User: A glycine wedged between two histidines marks this site on 6-carboxy-5,6,7,8-tetrahydropterin synthase. How does this 73-residue minibinder meet it?

Target: MYQLFVEEHFDAAHYLPEYNGKCERLHGHRFKVVVRVEAESVGSDGTAYDFAEIKRLLRELLSQVDHTCLNELGPFSAKAPSSENIAAWLYWELQPRFEDTPVRLANVEVWESPTAGVSYSP

Starting binder: GRSLSPEEFDEEFNREVERQAREIFAALREARRRGDREAIEALRRELKALLREVFDFLAENGLDPNFSFRLSQ

A model of the two together, with the target as the first chain:
């Protein structure tokens, strides 16, 4: 089993309302995103999958959130844009892109700082 | 006068960003209250431009690409 991974980042702001819905602070972060893909074998060219394709798909998706307040985006209208919910959203947006490929999306990590991150997989 | 220290510089920058963001969010609250979709969209673009300027500034000056401030008083 091979795990391939690519890393990208996006800059965004978010606020996480309390249980009672109060919005007090806007937090800005450079989020790091790591996408992991699993392959059981390598192809005839000696590679399991194209890193450039994974990065292309990820950059396309991240362009939708880069330099935004995440709370203003449709995906986060019903769920607060925590690192957990961002990771899950990225996972389910990316997952269909691998359905007809020889590899499987394993997980998505979202780090709001160099020392605090979350990994999502179903 | 002397130059601002890194901490003093960061505080002044944060205050200016906070002021501009508060103005945009106050306008967003008003536009939402009256259902003005065009104003909401324009304010979202203004917010995106502010955030781009903030993150570019932090990167260009080698500063920590994080911030935190209150949206309302």
């Amino acid at each position: 089993m091979y795990q391939l991974f690519v890393e990208e980042h996006f800059d965004a702001a978010h606020y996480l309302p309390e249980y009672n819905g109060k919005c007090e602070r806007l937090h800005g972060h450079r989020f790091k995103v790591v996408v992991r893909v699993e392959a059981e074998s390598v192809g005839s060219d000696g590679t399991a999958y194209d890193f450039a394709e994974i990065k292309r798909l990820l950059r396309e998706l991240l362009s939708q959130v880069d330099h935004t307040c995440l709370n203003e985006l449709g995906p986060f209208s019903a769920k607060a844009p925590s690192s957990e919910n961002i990771a899950a959203w990225l996972y389910w947006e990316l997952q269909p892109r691998f359905e007809d490929t020889p590899v499987r999306l394993a997980n998505v990590e979202v780090w709001e700082s160099p020392t605090a991150g979350v990994s999502y997989s179903p | 006068g002397r130059s601002l220290s890194p901490e003093e510089f960061d505080e002044e920058f944060n205050r200016e960003v906070e002021r501009q963001a508060r103005e945009i969010f106050a306008a967003l609250r008003e536009a939402r209250r009256r259902g003005d979709r065009e104003a909401i969209e324009a304010l979202r673009r203004e917010l995106k431009a502010l955030l781009r300027e903030v993150f570019d500034f932090l990167a260009e000056n080698g500063l920590d690409p994080n911030f935190s401030f209150r949206l309302s008083q």

Reply: That glycine, G28, lies in a target strand that pairs backbone to backbone with the binder's strand. The binder's first two helices cover the neighboring surface, out to the target's E72. All structures and outcomes here are computed, and no experiment backs them. Each variant is compared with the baseline, the best design so far.

User: What does K48M+L51E+F67S do to the binder?

Reply: It is predicted to be very damaging, leaving no reliable pose. In the baseline's second helix, K48 hydrogen-bonds to the target's D66 backbone and L51 nestles among target residues A13, H67, T68 and C69. The binder's strand residue F67 covers the target's L26 and G28. Burying a charge at 51 is plausibly costly, but the replacements cannot be separated.

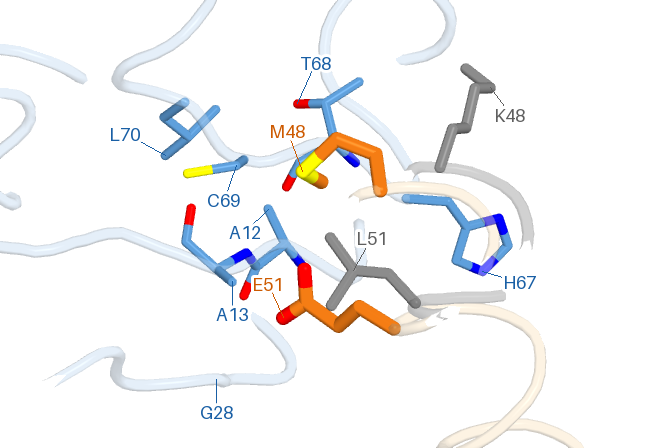
L51E+K48M laid onto the earlier pose, with old side chains gray, new ones orange and target residues, including A13, H67, T68 and C69, blue. Here and below, any dashes link polar atoms that lie close in one sampled model; the text goes by what most predictions agree on, which may be fewer bonds.

User: And R44K+F55S+S68Q?

Reply: This variant ranks far lower and cannot be placed with confidence. Previously, second-helix R44 formed a salt bridge with the target's E72, F55 lay across its D11, A12, G28, H29 and H67, and strand residue S68 hydrogen-bonded to its R25 and H27. Serine probably cannot fill the ring's space, though all three replacements may contribute.

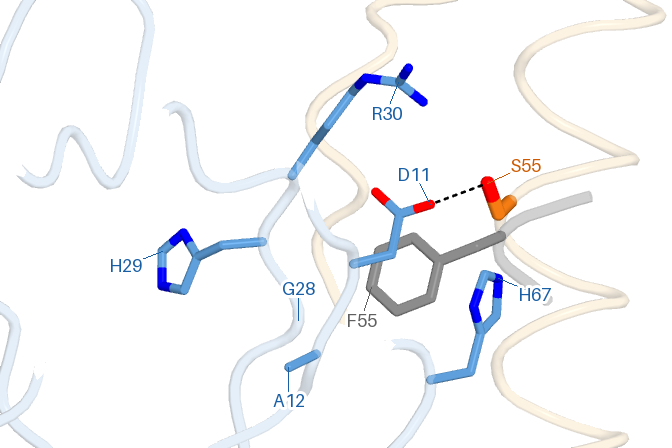
F55S beside target residues D11, A12, G28, H29 and H67.

User: What about F67Y alone?

Reply: The modelled interaction gets weaker. Tyrosine loses phenylalanine's packing against the target's L26 and G28, along with the backbone bond to G28. Flanking hydrogen bonds to the target's R25 and R30 also go, suggesting that the added hydroxyl unsettles the strand pairing.

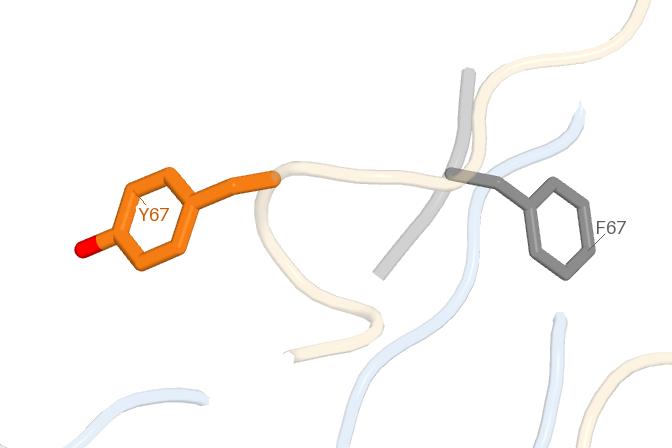
F67Y, with the old binder laid onto the new pose.

User: How does F55L+F69W+L71P fare?

Reply: It is expected to hurt badly, and no dependable pose emerges. Besides shrinking F55, it alters strand residue F69 and loop residue L71, whose backbones bonded to the target's L26 and E24 respectively. Proline lacks an amide hydrogen and could disrupt that pairing, but its share is unknown.

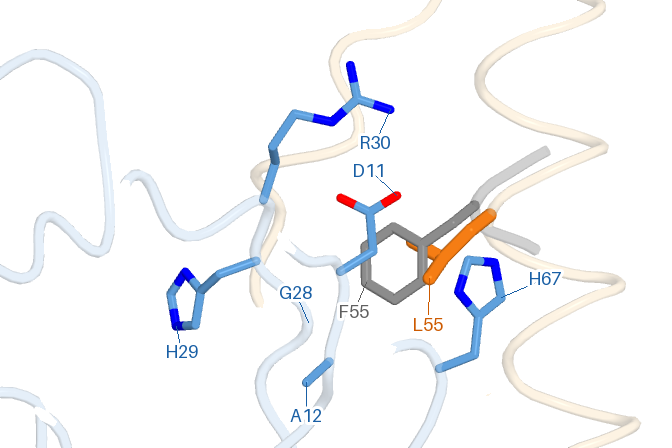
F55L with target residues D11, A12, G28, H29 and H67.

User: What happens with R44Y+K48S+R52K in the second helix?

Reply: It ranks lower. Y44 still touches the target's E72 but cannot form a salt bridge, S48 bonds to that glutamate instead of the target's D66 backbone, and K52 only grazes the target's H67, where arginine packed. Several small losses may add up.

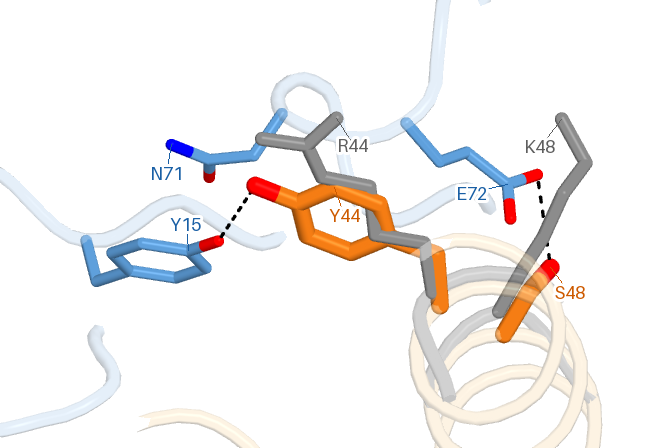
R44Y+K48S near target residues Y15, N71 and E72, with the old binder laid onto the new pose.

User: And F25L+E46A+S68V?

Reply: These are predicted to be tolerated, with no real gain. In the first helix, F25 rested on the target's Y15 and L26, whereas leucine only brushes its Y15 and E72. V68 trades hydrogen bonds to the target's R25 and H27 for packing, and position 46 has no lasting contact either way. New packing elsewhere may offset the losses.

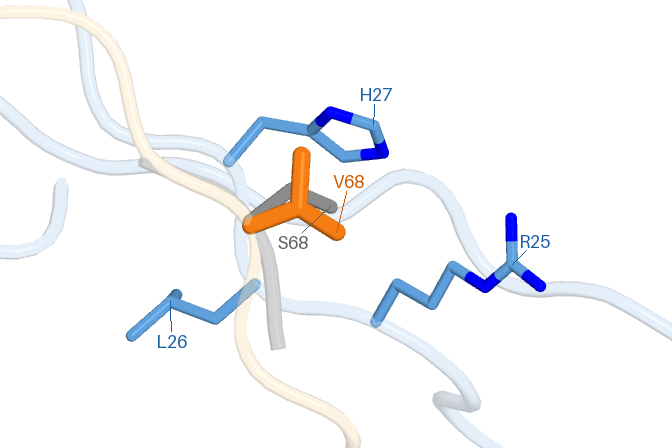
S68V beside target residues R25, L26 and H27.

User: What does L47A do?

Reply: It is predicted to be harmless, ranking about the same. Alanine no longer reaches from the second helix to the target's C69, so leucine's contact there appears dispensable.

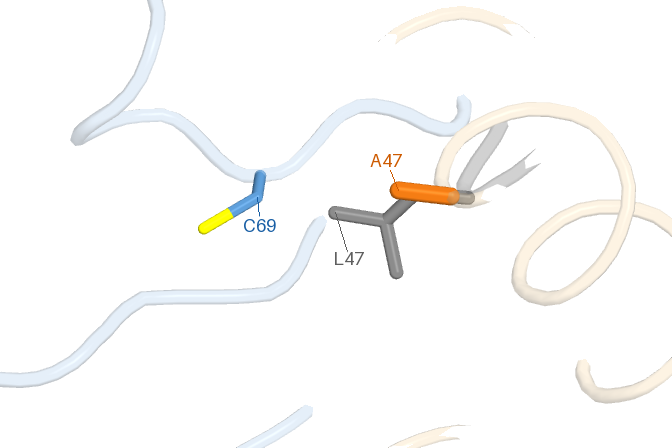
L47A and the target's C69.

User: How about R32M+L51A+F67V?

Reply: The modelled interaction gets much weaker, with no trustworthy pose. First-helix R32 loses the charge that paired with the target's E72, while L51 and F67 both shrink. Lost hydrophobic packing is a likely cause, though no replacement is isolated.

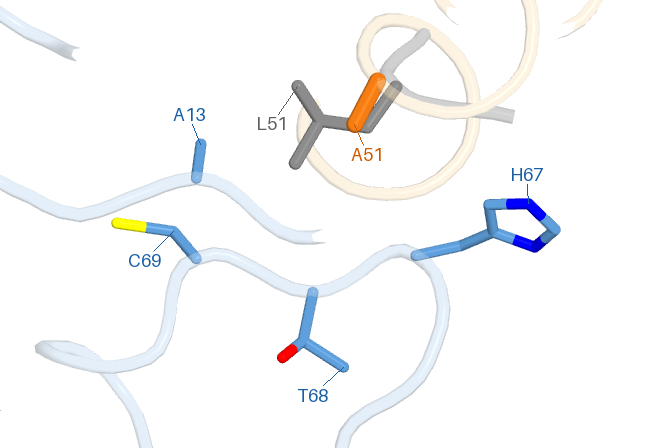
L51A laid onto the earlier pose, among target residues A13, H67, T68 and C69.

User: And R44M+R52E+R70K?

Reply: That combination is expected to hurt. M44 keeps contact with the target's E72 without the salt bridge, and E52 lies against its H67 as arginine did. On the strand, K70 meets the target's C23, whereas R70 sat against its like-charged R25. Any relief from that repulsion seems too small to compensate for the other changes.

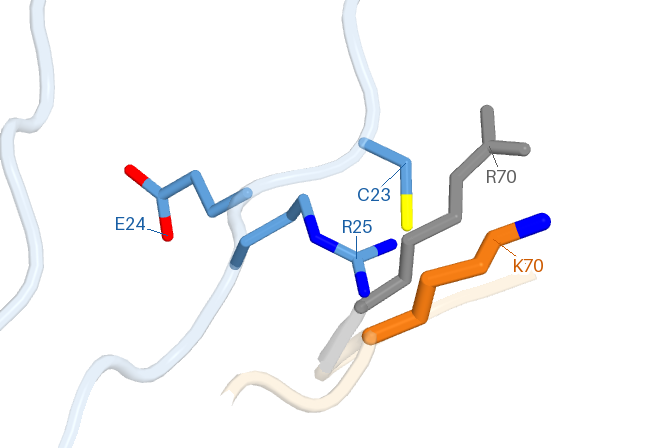
R70K near target residues C23, E24 and R25.

User: What about R44Q by itself?

Reply: The ranking is essentially unchanged. Glutamine still leans on the target's E72 and swaps the salt bridge for a hydrogen bond, so a neutral polar partner appears sufficient.

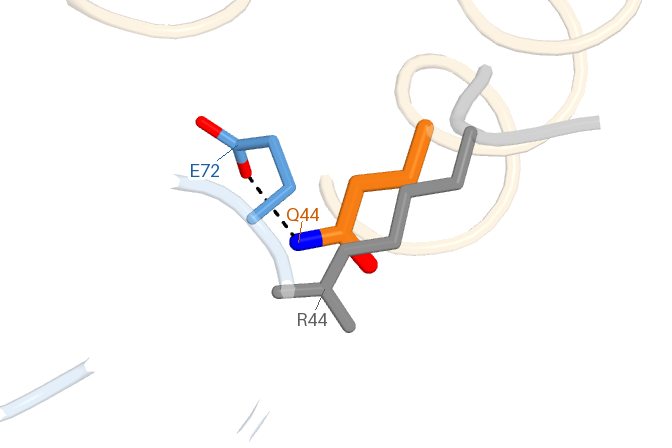
R44Q and the target's E72.

User: And R32Y?

Reply: It is predicted to be tolerated, about level with the starting design, which remains the baseline. Tyrosine replaces the salt bridge to the target's E72 with a hydrogen bond and packing, apparently an even trade.

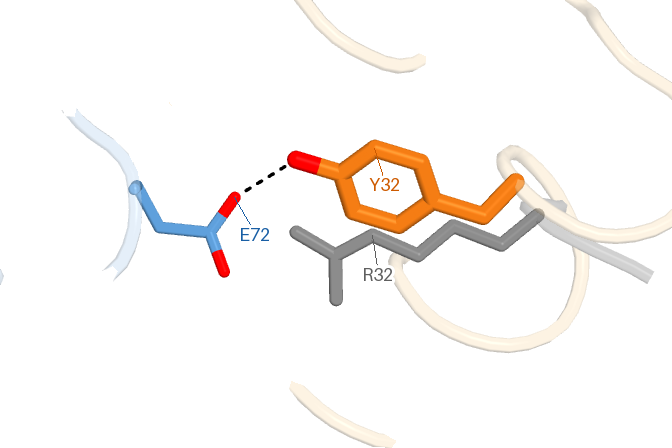
R32Y beside the target's E72.

User: What comes of L71I?

Reply: It is expected to help, and becomes the baseline. Isoleucine keeps this loop position's packing on the target's Y15 and L26 and its backbone bond to E24, and also reaches R25. Elsewhere, binder F67 gains contact with the target's A13, while binder F69 stops packing against L26. Branching nearer the backbone may suit this extended stretch.

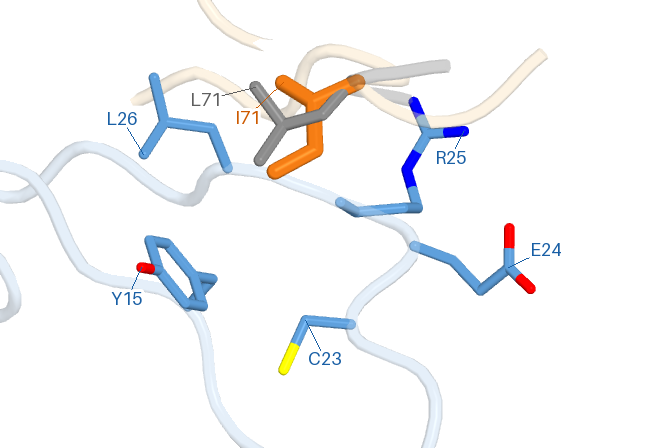
L71I among target residues Y15, E24, R25 and L26.

User: What does F67M do on that baseline?

Reply: It ranks far lower. Phenylalanine touched the target's A13, L26, H27 and G28, while methionine holds no stable contact here. Hydrogen bonds to the target's R25, G28 and R30 disappear, suggesting that a flexible chain seats the strand less reliably than the ring.

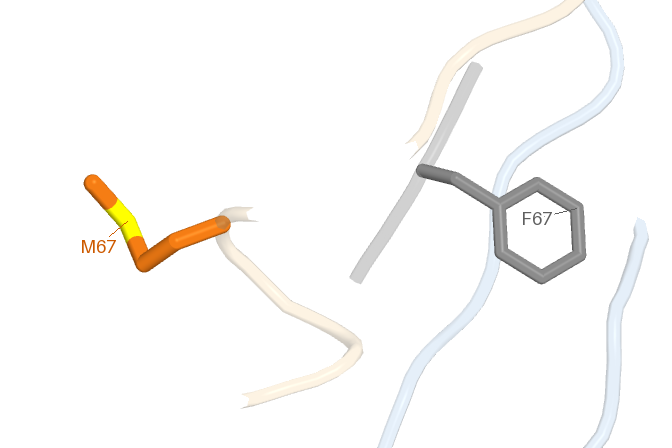
F67M, with the old binder laid onto the new pose.

User: How about R32Y+L47I+F55Y?

Reply: It is predicted to be harmful. Y32 hydrogen-bonds to the target's E72 in place of the salt bridge, and I47 only skims its C69 and E72. Y55 gains bonds to the target's A12 and H29 backbone but loses contact with G28. Since R32Y and L47A were each tolerated earlier, suspicion falls on F55Y, without proof.

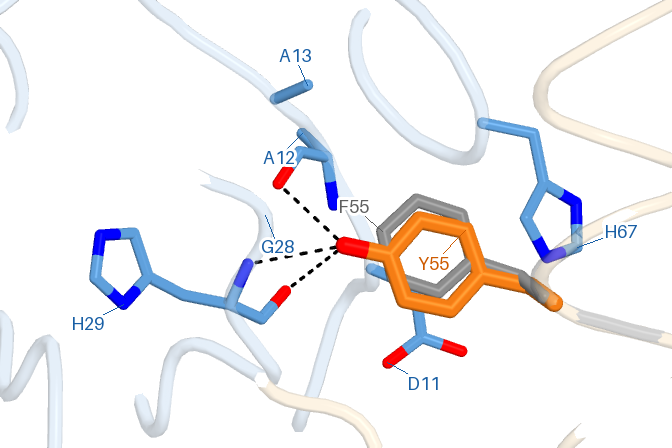
F55Y with target residues D11, A12, G28, H29 and H67.

User: And F67H?

Reply: The modelled interaction gets weaker, and the binder shifts. Histidine keeps none of phenylalanine's steady contacts around the target's G28, and binder F25 comes off the target's Y15. A smaller, polar ring seems a poor match for this patch.

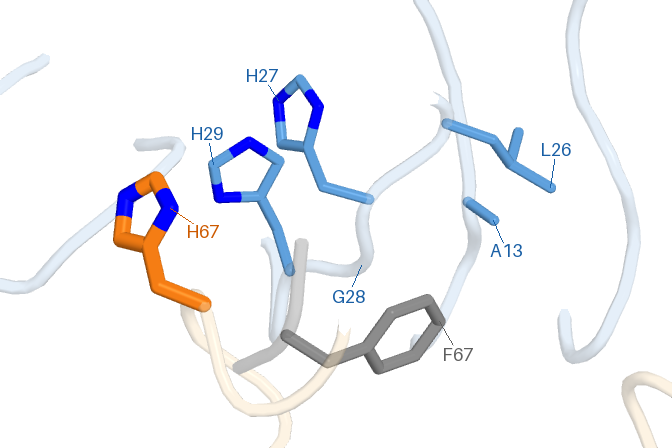
F67H near target residues A13, L26, H27, G28 and H29.

User: What happens with A59E+P65M+F69L?

Reply: It is predicted to be advantageous, and all three join L71I in the baseline. Where alanine made no lasting contact, E59 reaches from the second helix to form a salt bridge with the target's R30. Loop residue M65 retains proline's packing and backbone bond with that arginine, and L69 retains the backbone bond to the target's L26. The new charge pair is an attractive explanation, but no variant isolates it.

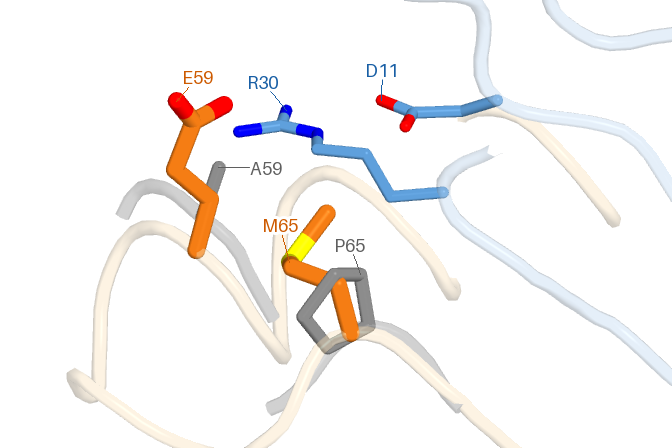
P65M+A59E with target residues D11 and R30.

User: How does F25W+L51S+D56N fare?

Reply: It is expected to hurt severely, giving no credible pose. F25 covered the target's Y15 and L26, L51 filled the space by its A13 and T68, and second-helix D56 hardly reached its H67. Small, polar serine may leave a gap at 51, though bulky tryptophan could also interfere.

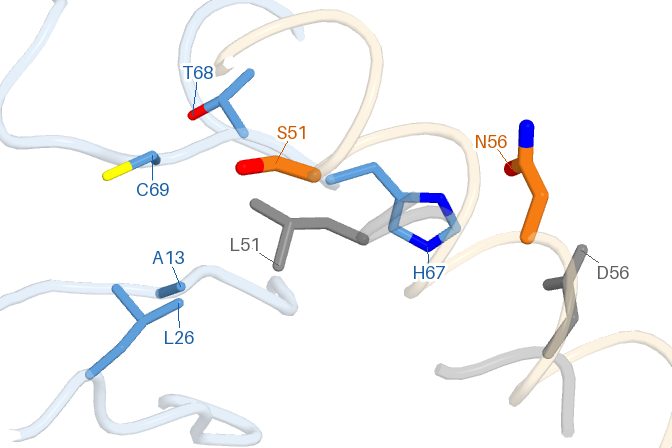
L51S+D56N near target residues A13, H67, T68 and C69.

User: And E18R+F67M+S68R?

Reply: This variant ranks lower. First-helix R18 loses glutamate's faint contact with the target's R25, and R68 gives up serine's hydrogen bonds to that residue, resting on the target's H27 instead. Here M67 keeps the packing and backbone bond with the target's G28 and adds its L26, so lost contact at 67 does not explain the result. Extra positive charge near R25 may contribute.

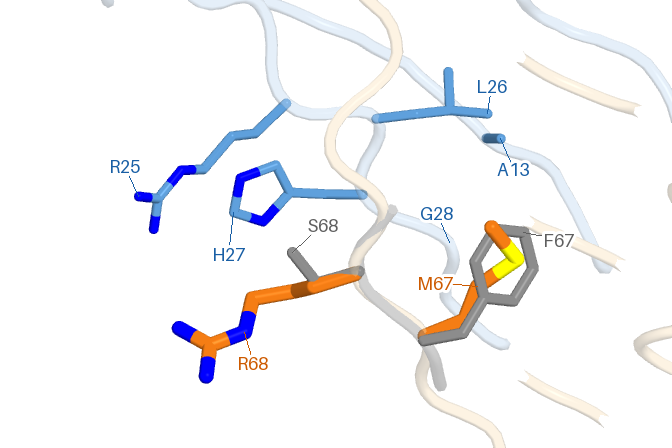
F67M+S68R with target residues A13, R25, L26, H27 and G28.

User: Which design is best overall?

Reply: The one carrying A59E+P65M+F69L+L71I, which ranks far higher than the start and has a confidently predicted interface.

Final binder: GRSLSPEEFDEEFNREVERQAREIFAALREARRRGDREAIEALRRELKALLREVFDFLEENGLDMNFSLRISQ

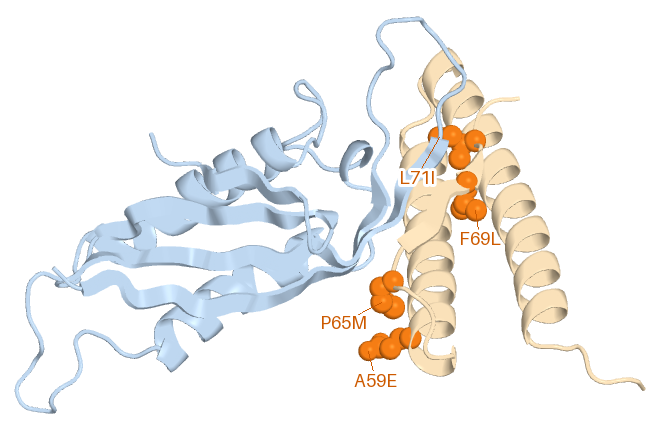
The whole final complex, with the target pale blue, the binder pale orange and side chains that differ from the start as orange spheres.

User: What does this target want from a binder?

Reply: The predictions favor backbone pairing from binder positions 65, 67, 69 and 71 to the target's R30, G28, L26 and E24. They prefer phenylalanine at 67 and isoleucine over leucine at 71. Hydrophobic L51 and F55 appear to anchor the second helix, and an acidic residue at 59 may suit the target's R30, though that evidence comes only from combined replacements.

The rim looks more forgiving: 47 can shrink, and either 32 or 44 can offer the target's E72 a neutral hydrogen bond. The predictions argue against tyrosine, histidine or methionine at 67. Less directly, they disfavor smaller or more polar side chains at 51 and 55, proline at 71, and added positive charge facing the target's R25.